# Shaping an antibody against an actinomycete PIN domain

The surface this antibody covers is a largely helical patch on a PIN domain-containing protein from Actinomycetes. A short loop leads into a helix that presents small side chains and a phenylalanine among arginines and glutamates.

Target sequence: MQVYVDGSSLRRYLVDVPGAAEWRAWAATHETSFVTSPLGLMEFHRAADGLDAARRTRAFEVRETIAVRRFSDQAIRTAAMALTVLSPFGALHLGVASSDPEISTLATYDKLLARVAAIYGLTVVSPGSVDGWWER

Starting antibody Fv: VH: EVQLVQSGAEVKKPGSSVKVSCKASGYTFTRSFVHWVRQAPGQGLEWIGEIDAESGKTKYNQKFKDRATLTVDKSTSTAYMELSSLRSEDTAVYYCARIGKKDYIGGFAVWGQGTLVTVSS VL: DIQMTQSPSSVSASVGDRVTITCKASQSVSSYRAWYQQKPGKSPKLLIYKANNLQSGVPSRFSDSGSGTDFTLTISSLQPEDFATYFCQQDSPNTITFGGGTKVEIK

The two are predicted to dock like this:
Amino acid sequence: MQVYVDGSSLRRYLVDVPGAAEWRAWAATHETSFVTSPLGLMEFHRAADGLDAARRTRAFEVRETIAVRRFSDQAIRTAAMALTVLSPFGALHLGVASSDPEISTLATYDKLLARVAAIYGLTVVSPGSVDGWWER
Amino acid sequence: EVQLVQSGAEVKKPGSSVKVSCKASGYTFTRSFVHWVRQAPGQGLEWIGEIDAESGKTKYNQKFKDRATLTVDKSTSTAYMELSSLRSEDTAVYYCARIGKKDYIGGFAVWGQGTLVTVSS
Amino acid sequence: DIQMTQSPSSVSASVGDRVTITCKASQSVSSYRAWYQQKPGKSPKLLIYKANNLQSGVPSRFSDSGSGTDFTLTISSLQPEDFATYFCQQDSPNTITFGGGTKVEIK
């Protein structure tokens, strides 16, 4: 079973925001299961671009380990339906994660994306946060 | 394992240019940065700049911005540093270097052997 | 640009001595800082990266401490192979800057 990782999760490889240490520890044992989309990679690139050389170098190494899912027609249709609640970026993450039967889990620290993903039947993980944190 | 092998020593006249090569092996060259650092005799280390081997995007130390040009050849996994309008104070050992892999990120873990460039009349 | 002031420029010490080398940055620096050892005719050798992480094969007598603008390399008990020049380094988004170096000499 695969874990879809969004930009909020990916940036925690590089920056010391709440949950970053827990993300890195958890990711070290799960990253062979990680998948993202071209959107997740773009967000990750943006997060790295303004950082020092060490962290920009780390971003290259992370990108080599993560599989990429393309946007399918079904992913786009699902994203369109979710736009009443989610931003376009959040909706696209949801659409990719919910349209692939091999993806059972979404890793995110975005509250609204976590909430909607749970409604769509995905297991949501946010290392360093309590279970169900998005409902509070 | 990971190696950076540089071109040989050069003797140049003031006003000319030099192009130093750095051939990389043992890692995925196009998913890395190559850095260039120089050291004048008896002096400290001076960062010249970096190049993203994937995109060709560069950053330069402002001191060298108008005279240094960093390039890569992806097909041969080779980085180049060209320094123009050479002066006697450009006499130095020029190094290519790479920030360490995976668990060693945060410093230049791999250095080329250095290329002595001597600028004299 | 961040300036790095390294002191002392040289130190004369005996085997077994504790040696302390200090770098001061003109602005606060992150944990992405490093220390290098260089012997004559050789490329610099990474000792410590990302603040207090020892590079593989570096003895535990080398340590980094400090935060903000001031940080220190300590050699707790100087050995004969430690006579060399030492450099600090900082890493920022647009530039990398080295300290001026500290030559550690016997006696």

Residues are numbered sequentially along each chain, and antibody residues are marked heavy or light. All structures and binding effects described here are computed, not measured.

## 1. Heavy T28N and F33Y

In CDR-H1, heavy T28 grazes target E64, while heavy F33 rests against target R56, T57 and F60. The pair of substitutions is computed to be favorable, and the mutant becomes the parent sequence, on which further changes are made.

Heavy N28 makes fuller contact with target E64, and heavy Y33 keeps the ring's partners. The longer reach of asparagine may help, but neither substitution is tested alone.

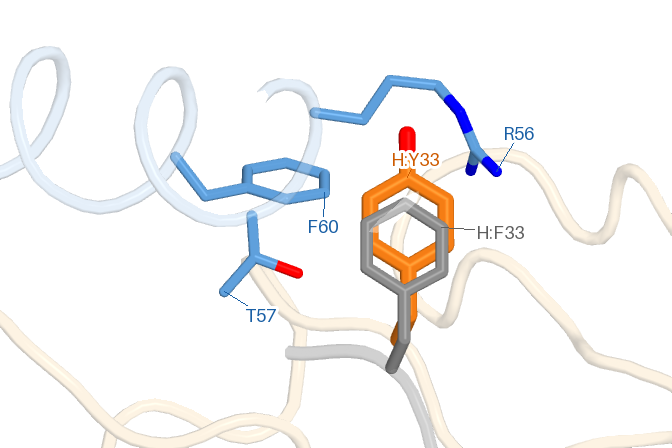
Heavy F33Y beside target R56, T57 and F60, with the old side chain gray, the new one orange and target residues blue. Dashes in these pictures mark polar contacts in a single prediction; some don't hold up in repeat predictions, and the text doesn't count them.

## 2. Heavy R31L and K101T

Heavy R31 lies against target F60, near the like charge of target R63. In CDR-H3, heavy K101 touches target E61 and forms a salt bridge with target E64. The predicted effect is strongly negative, and the parent sequence stays.

The mutant cannot be placed reliably on the target, so its contacts offer no explanation.

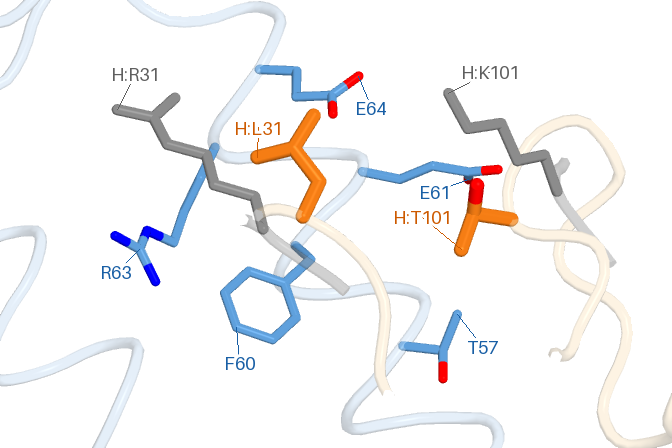
Heavy R31L and K101T overlaid on the parent pose, with target T57, F60, E61, R63 and E64.

## 3. Heavy D52N and K101T

Heavy D52, in CDR-H2, sits against target F60, and heavy K101 meets target E61 and E64. The modelled interaction gets stronger, and both substitutions are carried forward.

Heavy N52 still touches target F60, and a neutral amide may suit that nonpolar neighbor better than a carboxylate. Heavy T101 retains target E61 but gives up the salt bridge to target E64, which heavy R31 takes over. The bridge from heavy K57 to target D49 also disappears.

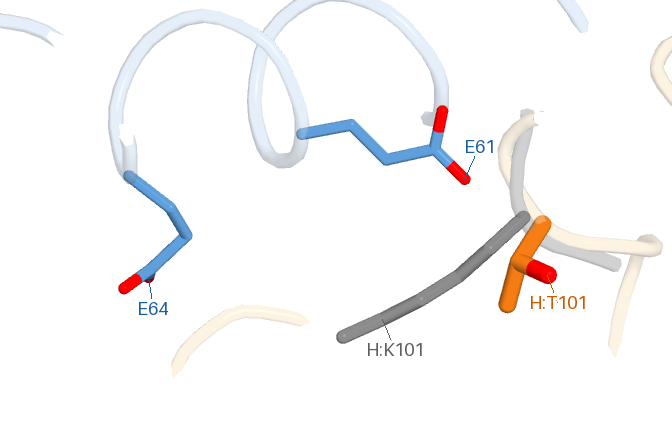
Heavy K101T with target E61 and E64.

## 4. Light P93I

Light P93, in CDR-L3, nestles against target loop residues G50 and L51 and makes a backbone hydrogen bond to target R56. With isoleucine, the antibody is predicted to bind much more weakly, so proline stays.

Light I93 keeps the same contacts, which leaves the loss unexplained. One possibility is that proline's ring holds the antibody loop in a suitable shape.

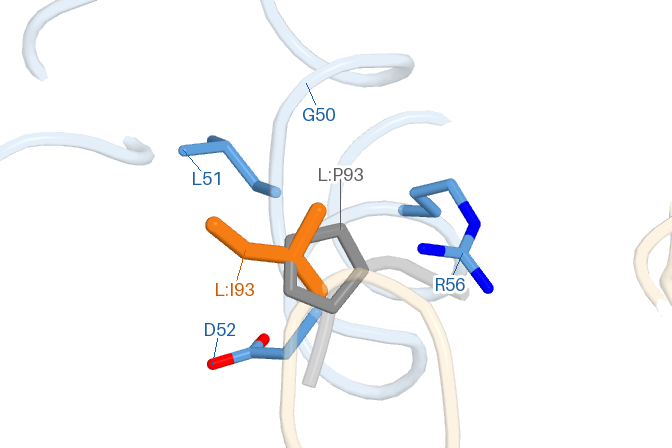
Light P93I with target G50, L51, D52 and R56.

## 5. Heavy Y33A and G100P

Heavy Y33 spans target R56, T57 and F60, while heavy G100 brushes target T57 and E61. The calculation disfavors this mutant, and it is set aside.

Heavy A33 only just reaches target F60, and heavy P100 skims target T57. Heavy N52 and E54 lose target F60, and heavy N28 loses a hydrogen bond to target E64, although heavy K57 and K59 gain contacts with target D49. Removing the ring probably leaves a gap, but proline may also distort CDR-H3.

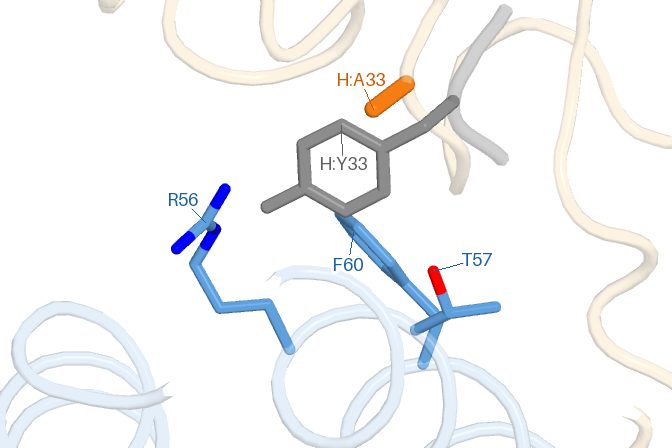
Heavy Y33A with target R56, T57 and F60.

## 6. Heavy N28T and light P93S

In the parent sequence, heavy N28 hydrogen-bonds to target E64, and light P93 meets target G50, L51 and R56. The combination is computed to be highly unfavorable and is dropped.

No dependable model of the complex emerges, and this mutant alone cannot divide the cost between its substitutions.

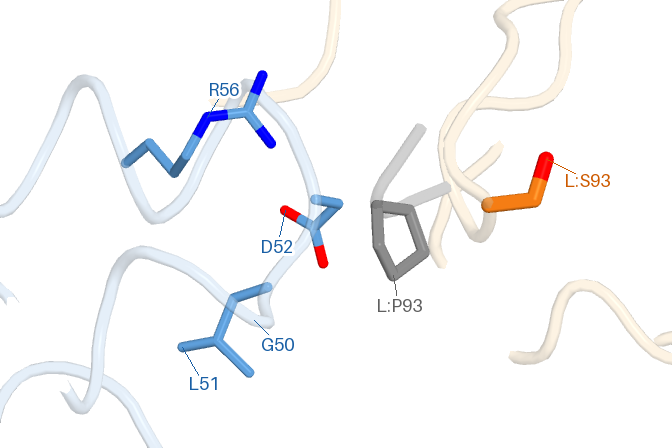
Light P93S overlaid on the parent pose, with target G50, L51, D52 and R56.

## 7. Heavy R31L

Heavy R31 now pairs with target E64 while lying against target F60 and close to target R63. The mutant is predicted to bind more tightly and becomes the parent sequence.

Heavy L31 contacts target F60 and E64, while heavy K59 no longer rests on target R56. Leucine plausibly covers the phenyl ring without repelling target R63, outweighing the lost salt bridge.

This sequence differs from mutant 2 only by heavy D52N. The wide predicted gap between them therefore isolates the value of heavy N52 in this background.

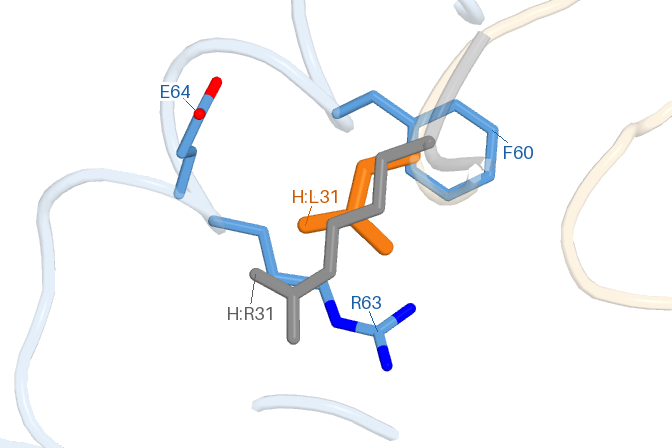
Heavy R31L with target F60, R63 and E64.

## 8. Heavy I105V

Heavy I105, in CDR-H3, leans on target R58. Shortening it to valine leaves predicted binding about the same, and the parent sequence is retained.

Heavy V105 touches both target A54 and R58, so a smaller branched side chain appears to serve equally well.

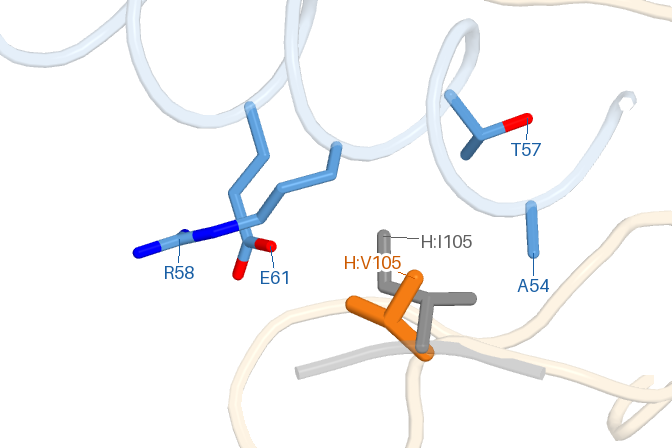
Heavy I105V with target A54, T57, R58 and E61.

## 9. Light P93S

Serine now replaces light P93, the partner of target G50, L51 and R56, with no accompanying change. The modelled interaction gets far weaker, and the substitution is discarded.

Light S93 has no persistent target contact. The loss spreads: heavy I105 leaves target R58, light Y32 leaves target A54, and light D91 no longer rests against target D52. Since isoleucine is also disfavored, proline's backbone constraint is a likelier requirement than hydrophobicity alone.

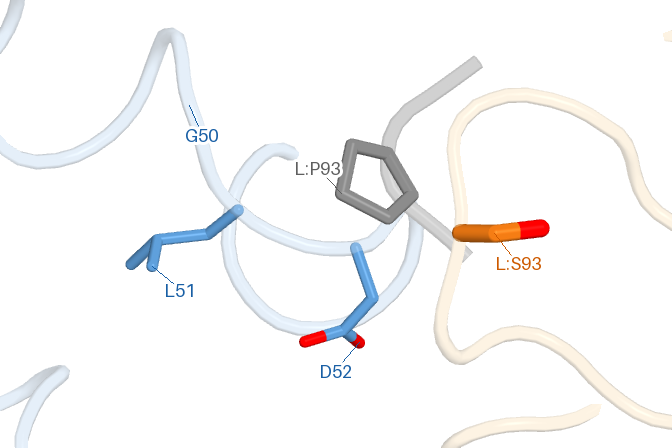
Light P93S with target G50, L51 and D52.

## 10. Heavy D103K and I105F

Heavy D103 has only glancing contact with target E61, and heavy I105 lies on target R58. The predicted effect is roughly neutral, so neither substitution is adopted.

Heavy K103 remains at the fringe of target E61, perhaps too loosely engaged for charge reversal to matter. Heavy F105 reaches target A54 and R58, as valine does, suggesting tolerance of different sizes.

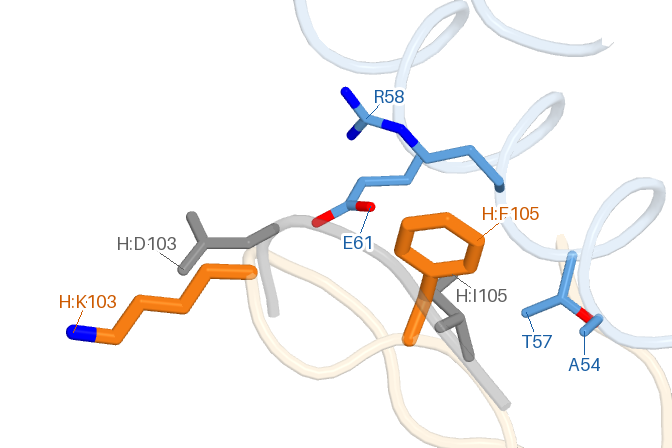
Heavy I105F and D103K with target A54, T57, R58 and E61.

## 11. Heavy E50Q and D103K

Heavy E50, in CDR-H2, forms a salt bridge with target R56, while heavy D103 grazes target E61. This mutant is strongly disfavored by the calculation, and the parent sequence stands.

Its placement is too uncertain for contacts to be assigned. Because heavy D103K is tolerated in mutant 10, suspicion falls on neutralizing heavy E50, though that substitution is not isolated.

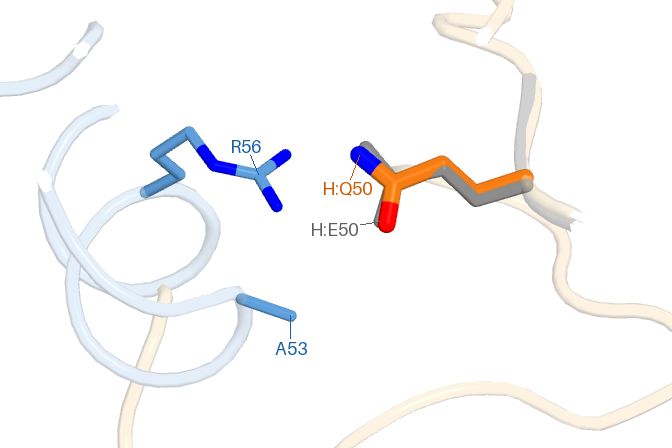
Heavy E50Q overlaid on the parent pose, with target A53 and R56.

## 12. Heavy N28T and L31R

These substitutions restore the starting residues. Heavy N28 currently just brushes target E64, and heavy L31 covers target F60 and E64. The mutant is predicted to bind more weakly and is not kept.

Heavy T28 makes no lasting contact. Heavy R31 keeps target F60 and regains its bridge to target E64, but again approaches target R63. Heavy K59 and T101 recover contact with target R56 and E61, respectively. Repulsion between the arginines would fit both this result and mutant 7, although heavy N28T may contribute.

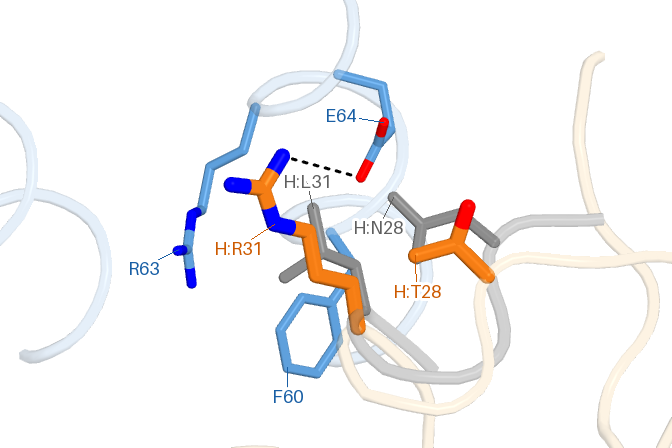
Heavy L31R and N28T with target F60, R63 and E64.

## 13. Heavy Y33F and Y104F

Heavy Y33 lies across target R56, T57 and F60, whereas heavy Y104 has no regular target partner. Removing both hydroxyls leaves the modelled interaction essentially unchanged, and the tyrosines stay.

Heavy F33 keeps the same partners, heavy F104 remains unengaged, and heavy K59 settles against target R56. The ring at heavy 33 seems to matter more than its hydroxyl.

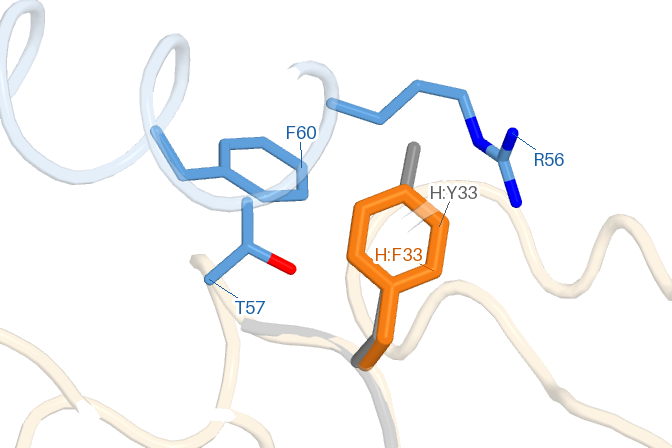
Heavy Y33F with target R56, T57 and F60.

## 14. Heavy E54R

Heavy E54, in CDR-H2, touches target F60 and forms a salt bridge with target R63. Reversing its charge has a negative predicted effect, so glutamate is retained.

Heavy R54 contacts both target residues, but like charges now replace the salt bridge, which probably explains the cost.

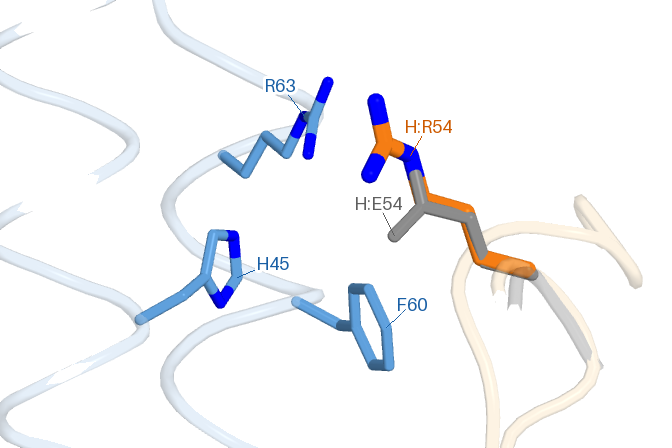
Heavy E54R with target H45, F60 and R63.

## What the target asks of a binder

The best design is mutant 7, carrying heavy T28N, R31L, F33Y, D52N and K101T. It is predicted to bind far more tightly than the starting antibody, and its interface is modelled with confidence.

Final sequence: VH: EVQLVQSGAEVKKPGSSVKVSCKASGYNFTLSYVHWVRQAPGQGLEWIGEINAESGKTKYNQKFKDRATLTVDKSTSTAYMELSSLRSEDTAVYYCARIGTKDYIGGFAVWGQGTLVTVSS VL: DIQMTQSPSSVSASVGDRVTITCKASQSVSSYRAWYQQKPGKSPKLLIYKANNLQSGVPSRFSDSGSGTDFTLTISSLQPEDFATYFCQQDSPNTITFGGGTKVEIK

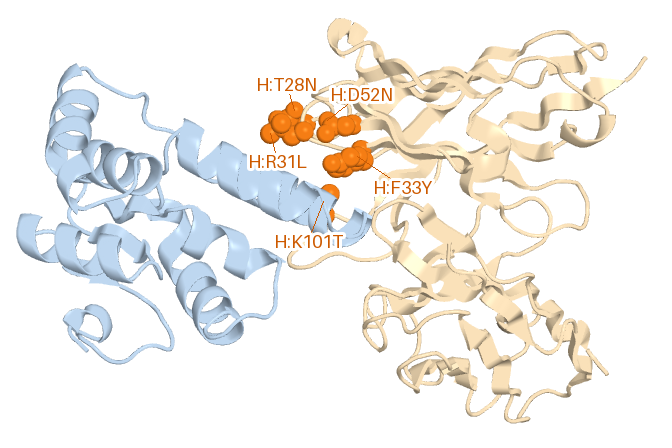
The whole final complex, with the target pale blue, the antibody pale orange and side chains that differ from the start as orange spheres.

Around target F60, the predictions favor leucine at heavy 31, an aromatic ring at heavy 33 and neutral asparagine at heavy 52. They also favor glutamates at heavy 50 and 54, facing target R56 and R63, and proline at light 93 against the target loop. Heavy I99, light Y32 and light D91 complete the interface around target A53 and A54, but are untested. Heavy 105 accepts nonpolar side chains of several sizes.

The calculations argue against placing arginine near target R63 or replacing light P93. Less directly, through paired substitutions, they also argue against removing the ring at heavy 33 or the negative charge at heavy 50.